The target is a WYL domain-containing protein from Pseudomonadota, or possibly one domain of it: MWMDTACDALAQGKVLELQYSGYSRCVEVHAVGISTKGNLVMRVWQIRGGSVSGEAVGWKLMNTDDASGAVILDEGSQAPRPGYKPGDRGMSSIRAEL

The starting binder is a nanobody: EVQLVESGGGVVQPGGSLRLSCAASGFTLSEVSMYWYRQAAGIERELIATILRAGYTKYVDSVKGRFTISRDNSENTMYLQMNSLRAEDTGLYYCARKLNDGPGSYYWGQGTLVTVSS

A model of the two together, with the target as the first chain:
Amino acid sequence: MWMDTACDALAQGKVLELQYSGYSRCVEVHAVGISTKGNLVMRVWQIRGGSVSGEAVGWKLMNTDDASGAVILDEGSQAPRPGYKPGDRGMSSIRAEL
Amino acid sequence: EVQLVESGGGVVQPGGSLRLSCAASGFTLSEVSMYWYRQAAGIERELIATILRAGYTKYVDSVKGRFTISRDNSENTMYLQMNSLRAEDTGLYYCARKLNDGPGSYYWGQGTLVTVSS
Repeated sequence: MWMDTACDALAQGKVLELQYSGYSRCVEVHAVGISTKGNLVMRVWQIRGGSVSGEAVGWKLMNTDDASGAVILDEGSQAPRPGYKPGDRGMSSIRAEL
Repeated sequence: EVQLVESGGGVVQPGGSLRLSCAASGFTLSEVSMYWYRQAAGIERELIATILRAGYTKYVDSVKGRFTISRDNSENTMYLQMNSLRAEDTGLYYCARKLNDGPGSYYWGQGTLVTVSS
């Protein structure tokens, strides 16, 4: 279910709002897949919200195990952001990508 | 020069079928995400189907189960198979490629008209 919501946001070109690692965040999904370590992940550009690292804007690779409360917003995604390259090297398989 | 040319539109009775084509030139269709939109008179363009680079497809609920997006990479052409057509499917159908230069930035074809007579 969670993975399907991320894929849908990507396919619809919409911003995804979620809780991740204790913070509310809004992100632009660019790819969804399985990481090289076997985790279900998504490559996103965070546009606002909190962050454990303190970097609230920029590229993140989010593990879906750390995410909850995903909601697709009416807000349009600006994905792909500059610097995005298809074939994410952090993923061993890609289910959906721009 | 990038071009998208839609074709296959026409007049059809309710319950009928049409297959739309979107011939792409100036880029390789399989290397990008592609979209079908439609526009009824007086209404904003509506996204109806998506095929992403990796082959993931998504449909809006109003066409799910009736429309199928696909592509033929050897012909550099995307298709929309439309079955069980209804009067509310009438409109101008566009294929689109999203550009990498900002929000709402798409390259559009000129559209092909689909009329479902009631």

The site combines a target helix (around C7 to Q12), a strand (I94 to E97, followed by L98) and loop residues between S77 and G87. The nanobody's CDR2 loop spans the helix and strand, its CDR3 loop meets target S77 to P80, and its framework residue L47 rests on target Q12. Positions are numbered along each sequence, not by an antibody scheme.

All structures and outcomes here come from computation, and none is a laboratory measurement. Each step makes a change to the incumbent, the best design so far, and is judged against it.

## Step 1: Isoleucine at 56

Q: What happens when the binder goes from Y to I at position 56, in CDR2?

A: The variant ranks worse. Y56 lies against target C7, A11 and A96 and hydrogen bonds to D8, bridging helix and strand. Isoleucine lacks the ring and hydroxyl, a plausible cost, though the variant has no reliable pose to confirm it.

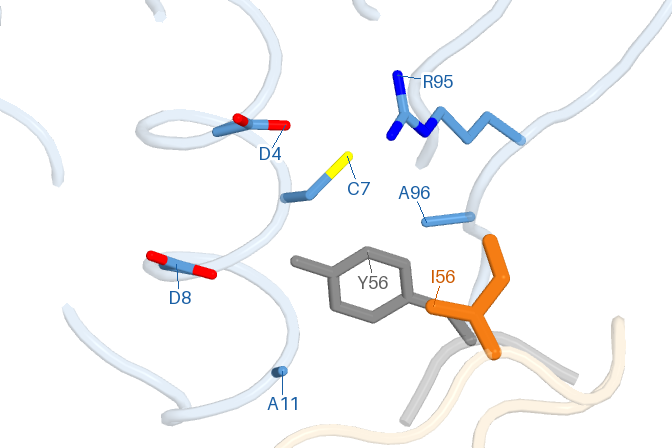
Y (gray) to I (orange) at position 56, overlaid on the earlier pose, with target residues including C7, D8 and A11 in blue. These views use one predicted model apiece and draw its polar contacts as dashes; only those that persist from model to model count as bonds in the text.

## Step 2: Tyrosine at 53

Q: How does R to Y at position 53, also in CDR2, fare?

A: Predicted binding is weaker. R53 contacts target P86, E97 and L98, with hydrogen bonds to the backbone of E97 and L98. A rigid ring may fit poorly where flexible arginine lies, but the variant's placement is uncertain.

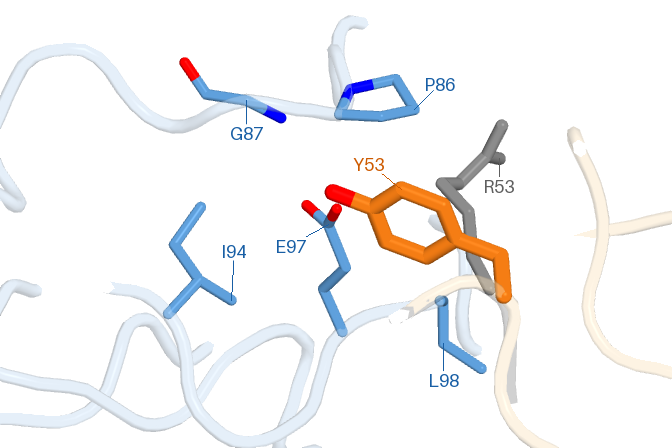
R to Y at position 53, overlaid on the earlier pose beside target P86, E97 and L98.

## Step 3: Valine at 56

Q: What about Y to V at position 56?

A: The calculation disfavors it, and offers no dependable pose. Valine is probably too short to span target C7, A11 and A96 as tyrosine does, and its side chain cannot hydrogen bond to D8.

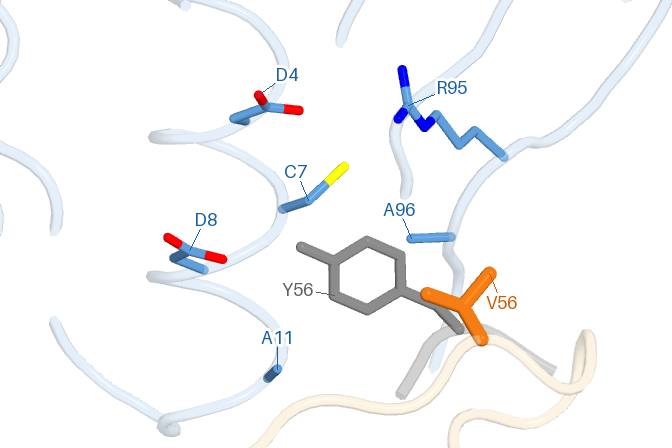
Y to V at position 56, superimposed on the earlier pose near target C7, D8, A11 and A96.

## Step 4: Arginine at 54

Q: What does A to R at position 54, in CDR2, do?

A: Predicted binding is stronger, and this variant becomes the incumbent. Alanine only grazes the target strand from I94 to E97. Arginine lies against I94 and forms a salt bridge with E97, so its length and positive charge both appear useful. Elsewhere, binder K58 gains contact with target Q12.

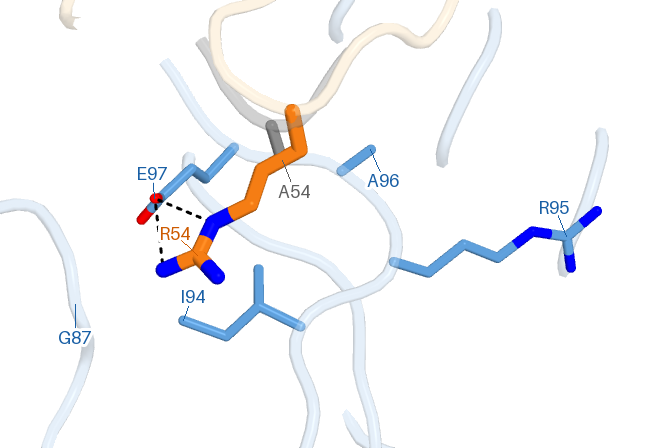
A to R at position 54, with target I94, R95, A96 and E97.

## Step 5: Aspartate at 103

Q: In CDR3, what comes of P to D at position 103?

A: The modelled interaction gets far weaker. P103 rests against target Q78, while the aspartate variant cannot be placed with confidence. Proline restricts the backbone, so replacing it may loosen CDR3 as well as put a charge where a nonpolar ring fits.

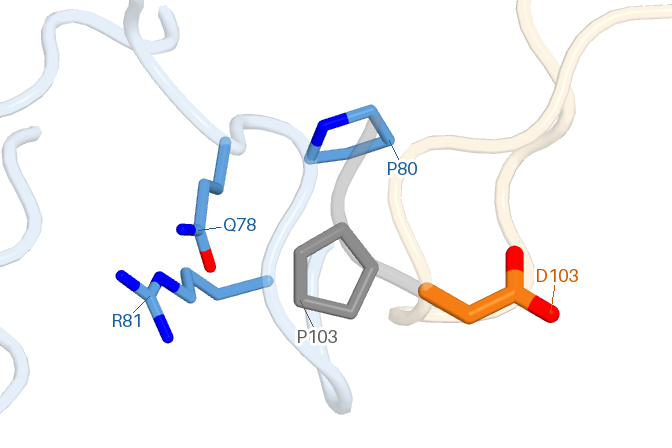
P to D at position 103, laid onto the earlier pose by target Q78, P80 and R81.

## Step 6: Leucine at 53

Q: How does R to L at position 53 compare with the incumbent?

A: It ranks far worse, with no trustworthy pose. Leucine is shorter than arginine, branched and uncharged, and probably cannot reproduce its fit along target P86, E97 and L98 or its hydrogen bond to the L98 backbone.

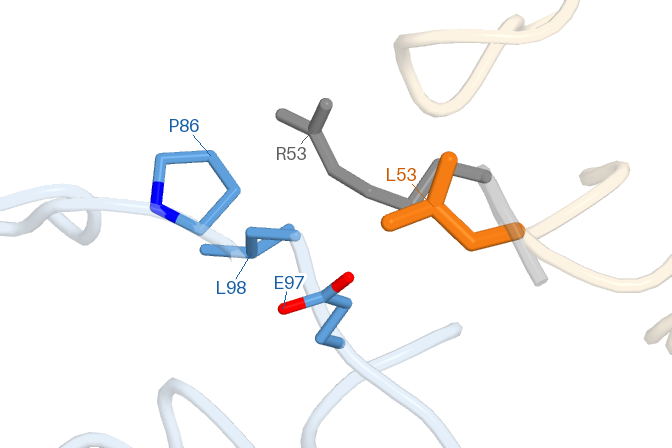
R to L at position 53, overlaid on the earlier pose with target P86, E97 and L98.

## Step 7: Tyrosine at 58

Q: What is the effect of K to Y at position 58, in CDR2?

A: The variant is predicted to bind more tightly, so Y58 joins R54 in the incumbent. Lysine touches target D8, A11 and Q12 and forms a salt bridge with D8. Tyrosine keeps the same neighbors without the salt bridge. The contacts alone do not explain the gain, though a broad ring may cover this face of the helix better than a flexible chain.

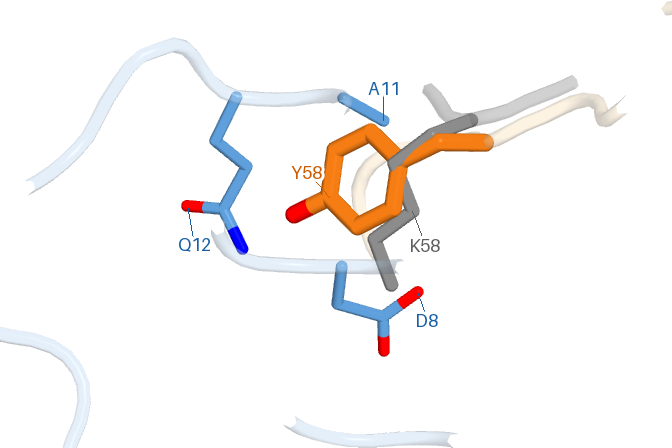
K to Y at position 58, beside target D8, A11 and Q12.

## Step 8: Leucine at 56

Q: Where does Y to L at position 56 rank?

A: It ranks worse than the incumbent. Leucine still touches target C7 but loses A11, A96 and the hydrogen bond to D8. Binder Y58 also loses contact with target D8. Hydrophobic character alone seems insufficient here.

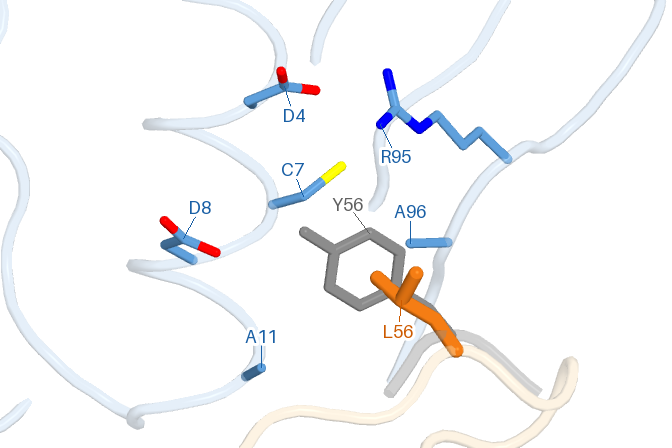
Y to L at position 56, with target C7, D8, A11 and A96.

## Step 9: Aspartate at 56

Q: And Y to D at position 56?

A: Predicted binding is much weaker. No reliable pose emerges, but aspartate would remove the ring that covers target C7, A11 and A96. It would also bring a negative charge near D8, tyrosine's hydrogen bond partner, where repulsion is likely.

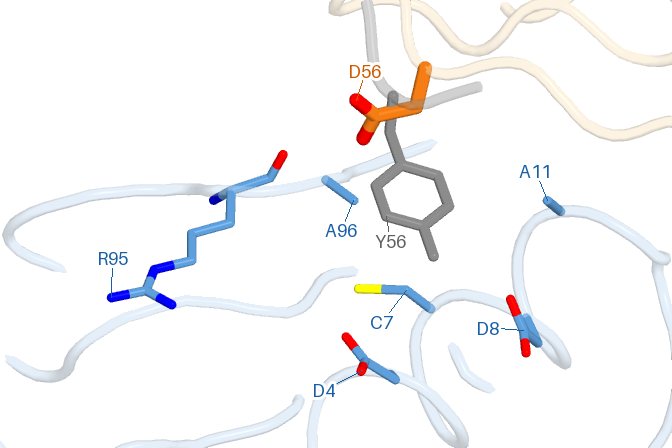
Y to D at position 56, shown with target D4, C7, D8 and A11.

## Step 10: Histidine at 56

Q: How does a different ring do, with Y to H at position 56?

A: The modelled interaction gets weaker, and Y56 stays. Histidine holds on to target C7 and A96, but the contact with A11 and the hydrogen bond to D8 disappear. Its smaller ring apparently does only part of tyrosine's job.

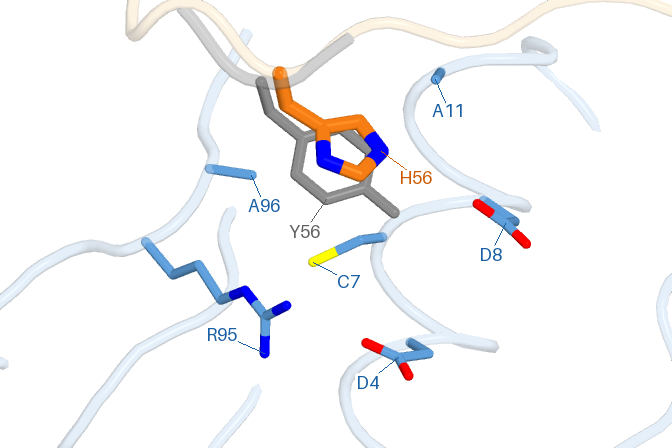
Y to H at position 56, near target C7, D8, A11 and A96.

## Step 11: Leucine at 58

Q: What follows from Y to L at position 58?

A: The calculation strongly disfavors it. Leucine touches target D8, A11 and Q12 just as tyrosine does, and binder K98 even gains contact with target P80, so the contacts do not account for the drop. Since tyrosine outranks both lysine and leucine, its flat aromatic surface or its hydroxyl may be what matters.

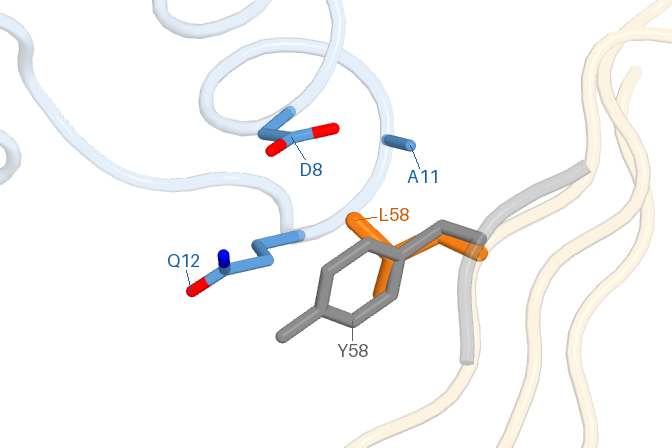
Y to L at position 58, alongside target D8, A11 and Q12.

## Step 12: Lysine at 53

Q: R to K at position 53 keeps the positive charge, so how does it fare?

A: This variant is predicted to bind more weakly. Lysine retains target E97 and L98, including the hydrogen bond to the L98 backbone, but loses P86. With tyrosine and leucine also disfavored, the position seems to prefer arginine's reach and flat guanidinium group, which charge alone does not replace.

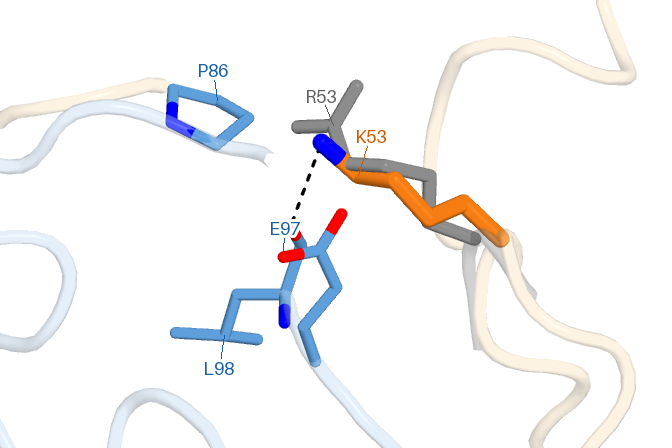
R to K at position 53, with target P86, E97 and L98.

## Step 13: Glutamate at 98

Q: What does K to E at position 98, in CDR3, bring?

A: It ranks far worse. In the incumbent, K98 hydrogen bonds to the backbone of target S77. Lysine can donate a hydrogen bond to a backbone carbonyl and a charged glutamate side chain cannot. That is a likely cause, although the variant's pose is too uncertain to check.

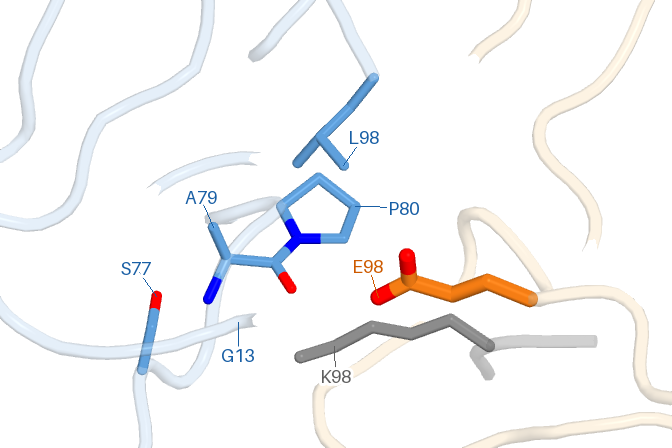
K to E at position 98, near target S77, A79 and P80.

## Step 14: Phenylalanine at 54

Q: How does the design respond to R to F at position 54?

A: Predicted binding becomes far weaker. Phenylalanine still touches target I94 and E97 but cannot form the salt bridge. Binder R53 now pairs with target E97 and gives up its hydrogen bond to the L98 backbone. Together with the alanine result, this suggests that a positive charge at 54 matters more than bulk.

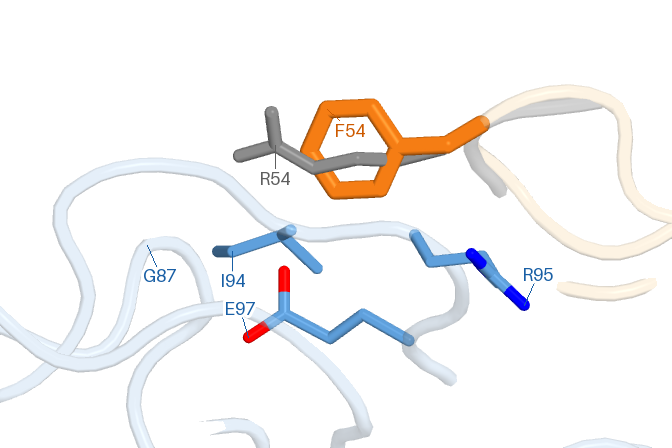
R to F at position 54, beside target I94, R95 and E97.

## Step 15: Valine at 50

Q: What happens with T to V at position 50, a CDR2 change between similar shapes?

A: The change is disfavored by the calculation. Both residues touch target A11, but only threonine has a hydroxyl to hydrogen bond with its backbone. Binder Y56 also loses contact with target A11, so that bond may help seat CDR2 on the helix.

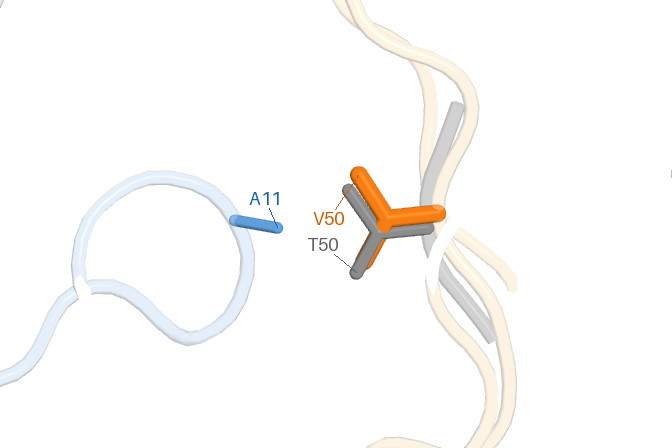
T to V at position 50, next to target A11.

## Step 16: Tyrosine at 100

Q: What is the result of N to Y at position 100, in CDR3?

A: The modelled interaction gets stronger, and Y100 is kept. Asparagine touches only target P80, whereas tyrosine also reaches Y84 and L98. These residues offer a largely nonpolar surface, which plausibly suits a large aromatic ring.

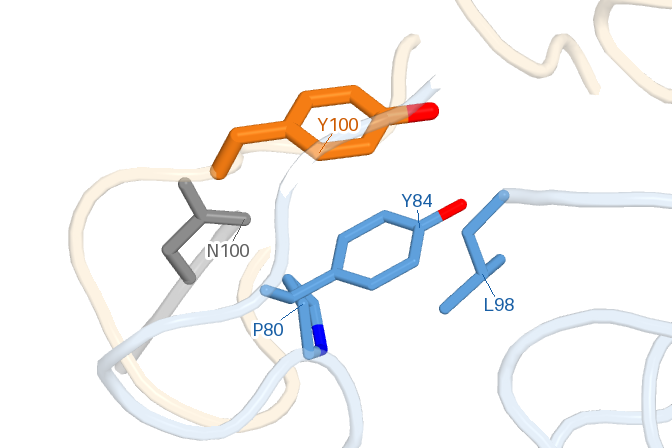
N to Y at position 100, with target P80, Y84 and L98.

## The resulting design

The best design overall carries A to R at position 54, K to Y at position 58 and N to Y at position 100: EVQLVESGGGVVQPGGSLRLSCAASGFTLSEVSMYWYRQAAGIERELIATILRRGYTYYVDSVKGRFTISRDNSENTMYLQMNSLRAEDTGLYYCARKLYDGPGSYYWGQGTLVTVSS

It ranks far better than the start, and its interface is predicted with confidence. In this model, binder Y58 also hydrogen bonds to target Q12, and binder G104 makes a backbone-to-backbone hydrogen bond with target Q78. Binder K98 now bonds to the backbone of target A79 and touches P80.

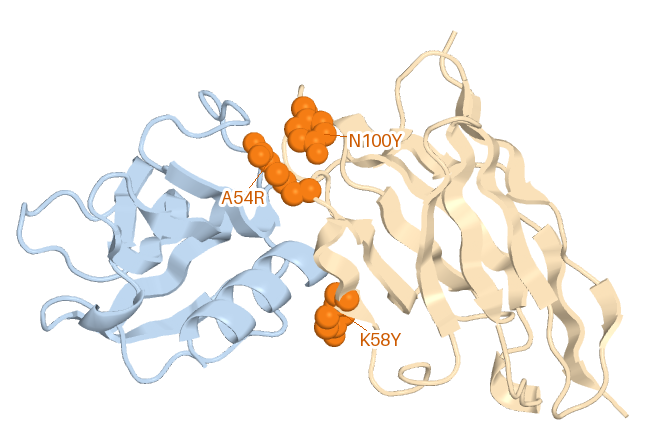
The final complex, with the target in pale blue, the binder in pale orange and the side chains that differ from the start as orange spheres.

## What this target wants

Along the target helix, the predictions favor tyrosines at binder positions 56 and 58, with threonine at 50 offering a hydroxyl to the backbone of target A11. Along the strand they favor arginines: binder R53 reaches across target P86, E97 and L98, while binder R54 pairs with target E97. Against the target loop, they favor lysine at binder position 98 as a hydrogen bond donor, tyrosine at 100 to cover nonpolar surface, and proline at 103.

The calculation most strongly disfavors acidic residues at binder positions 56, 98 and 103, leucine at 53 or 58, and phenylalanine at 54. It also disfavors every smaller side chain tried at 56, and even close substitutes such as lysine at 53 and valine at 50. Overall, the predictions favor side chains that combine broad contact with a polar group placed to meet the target.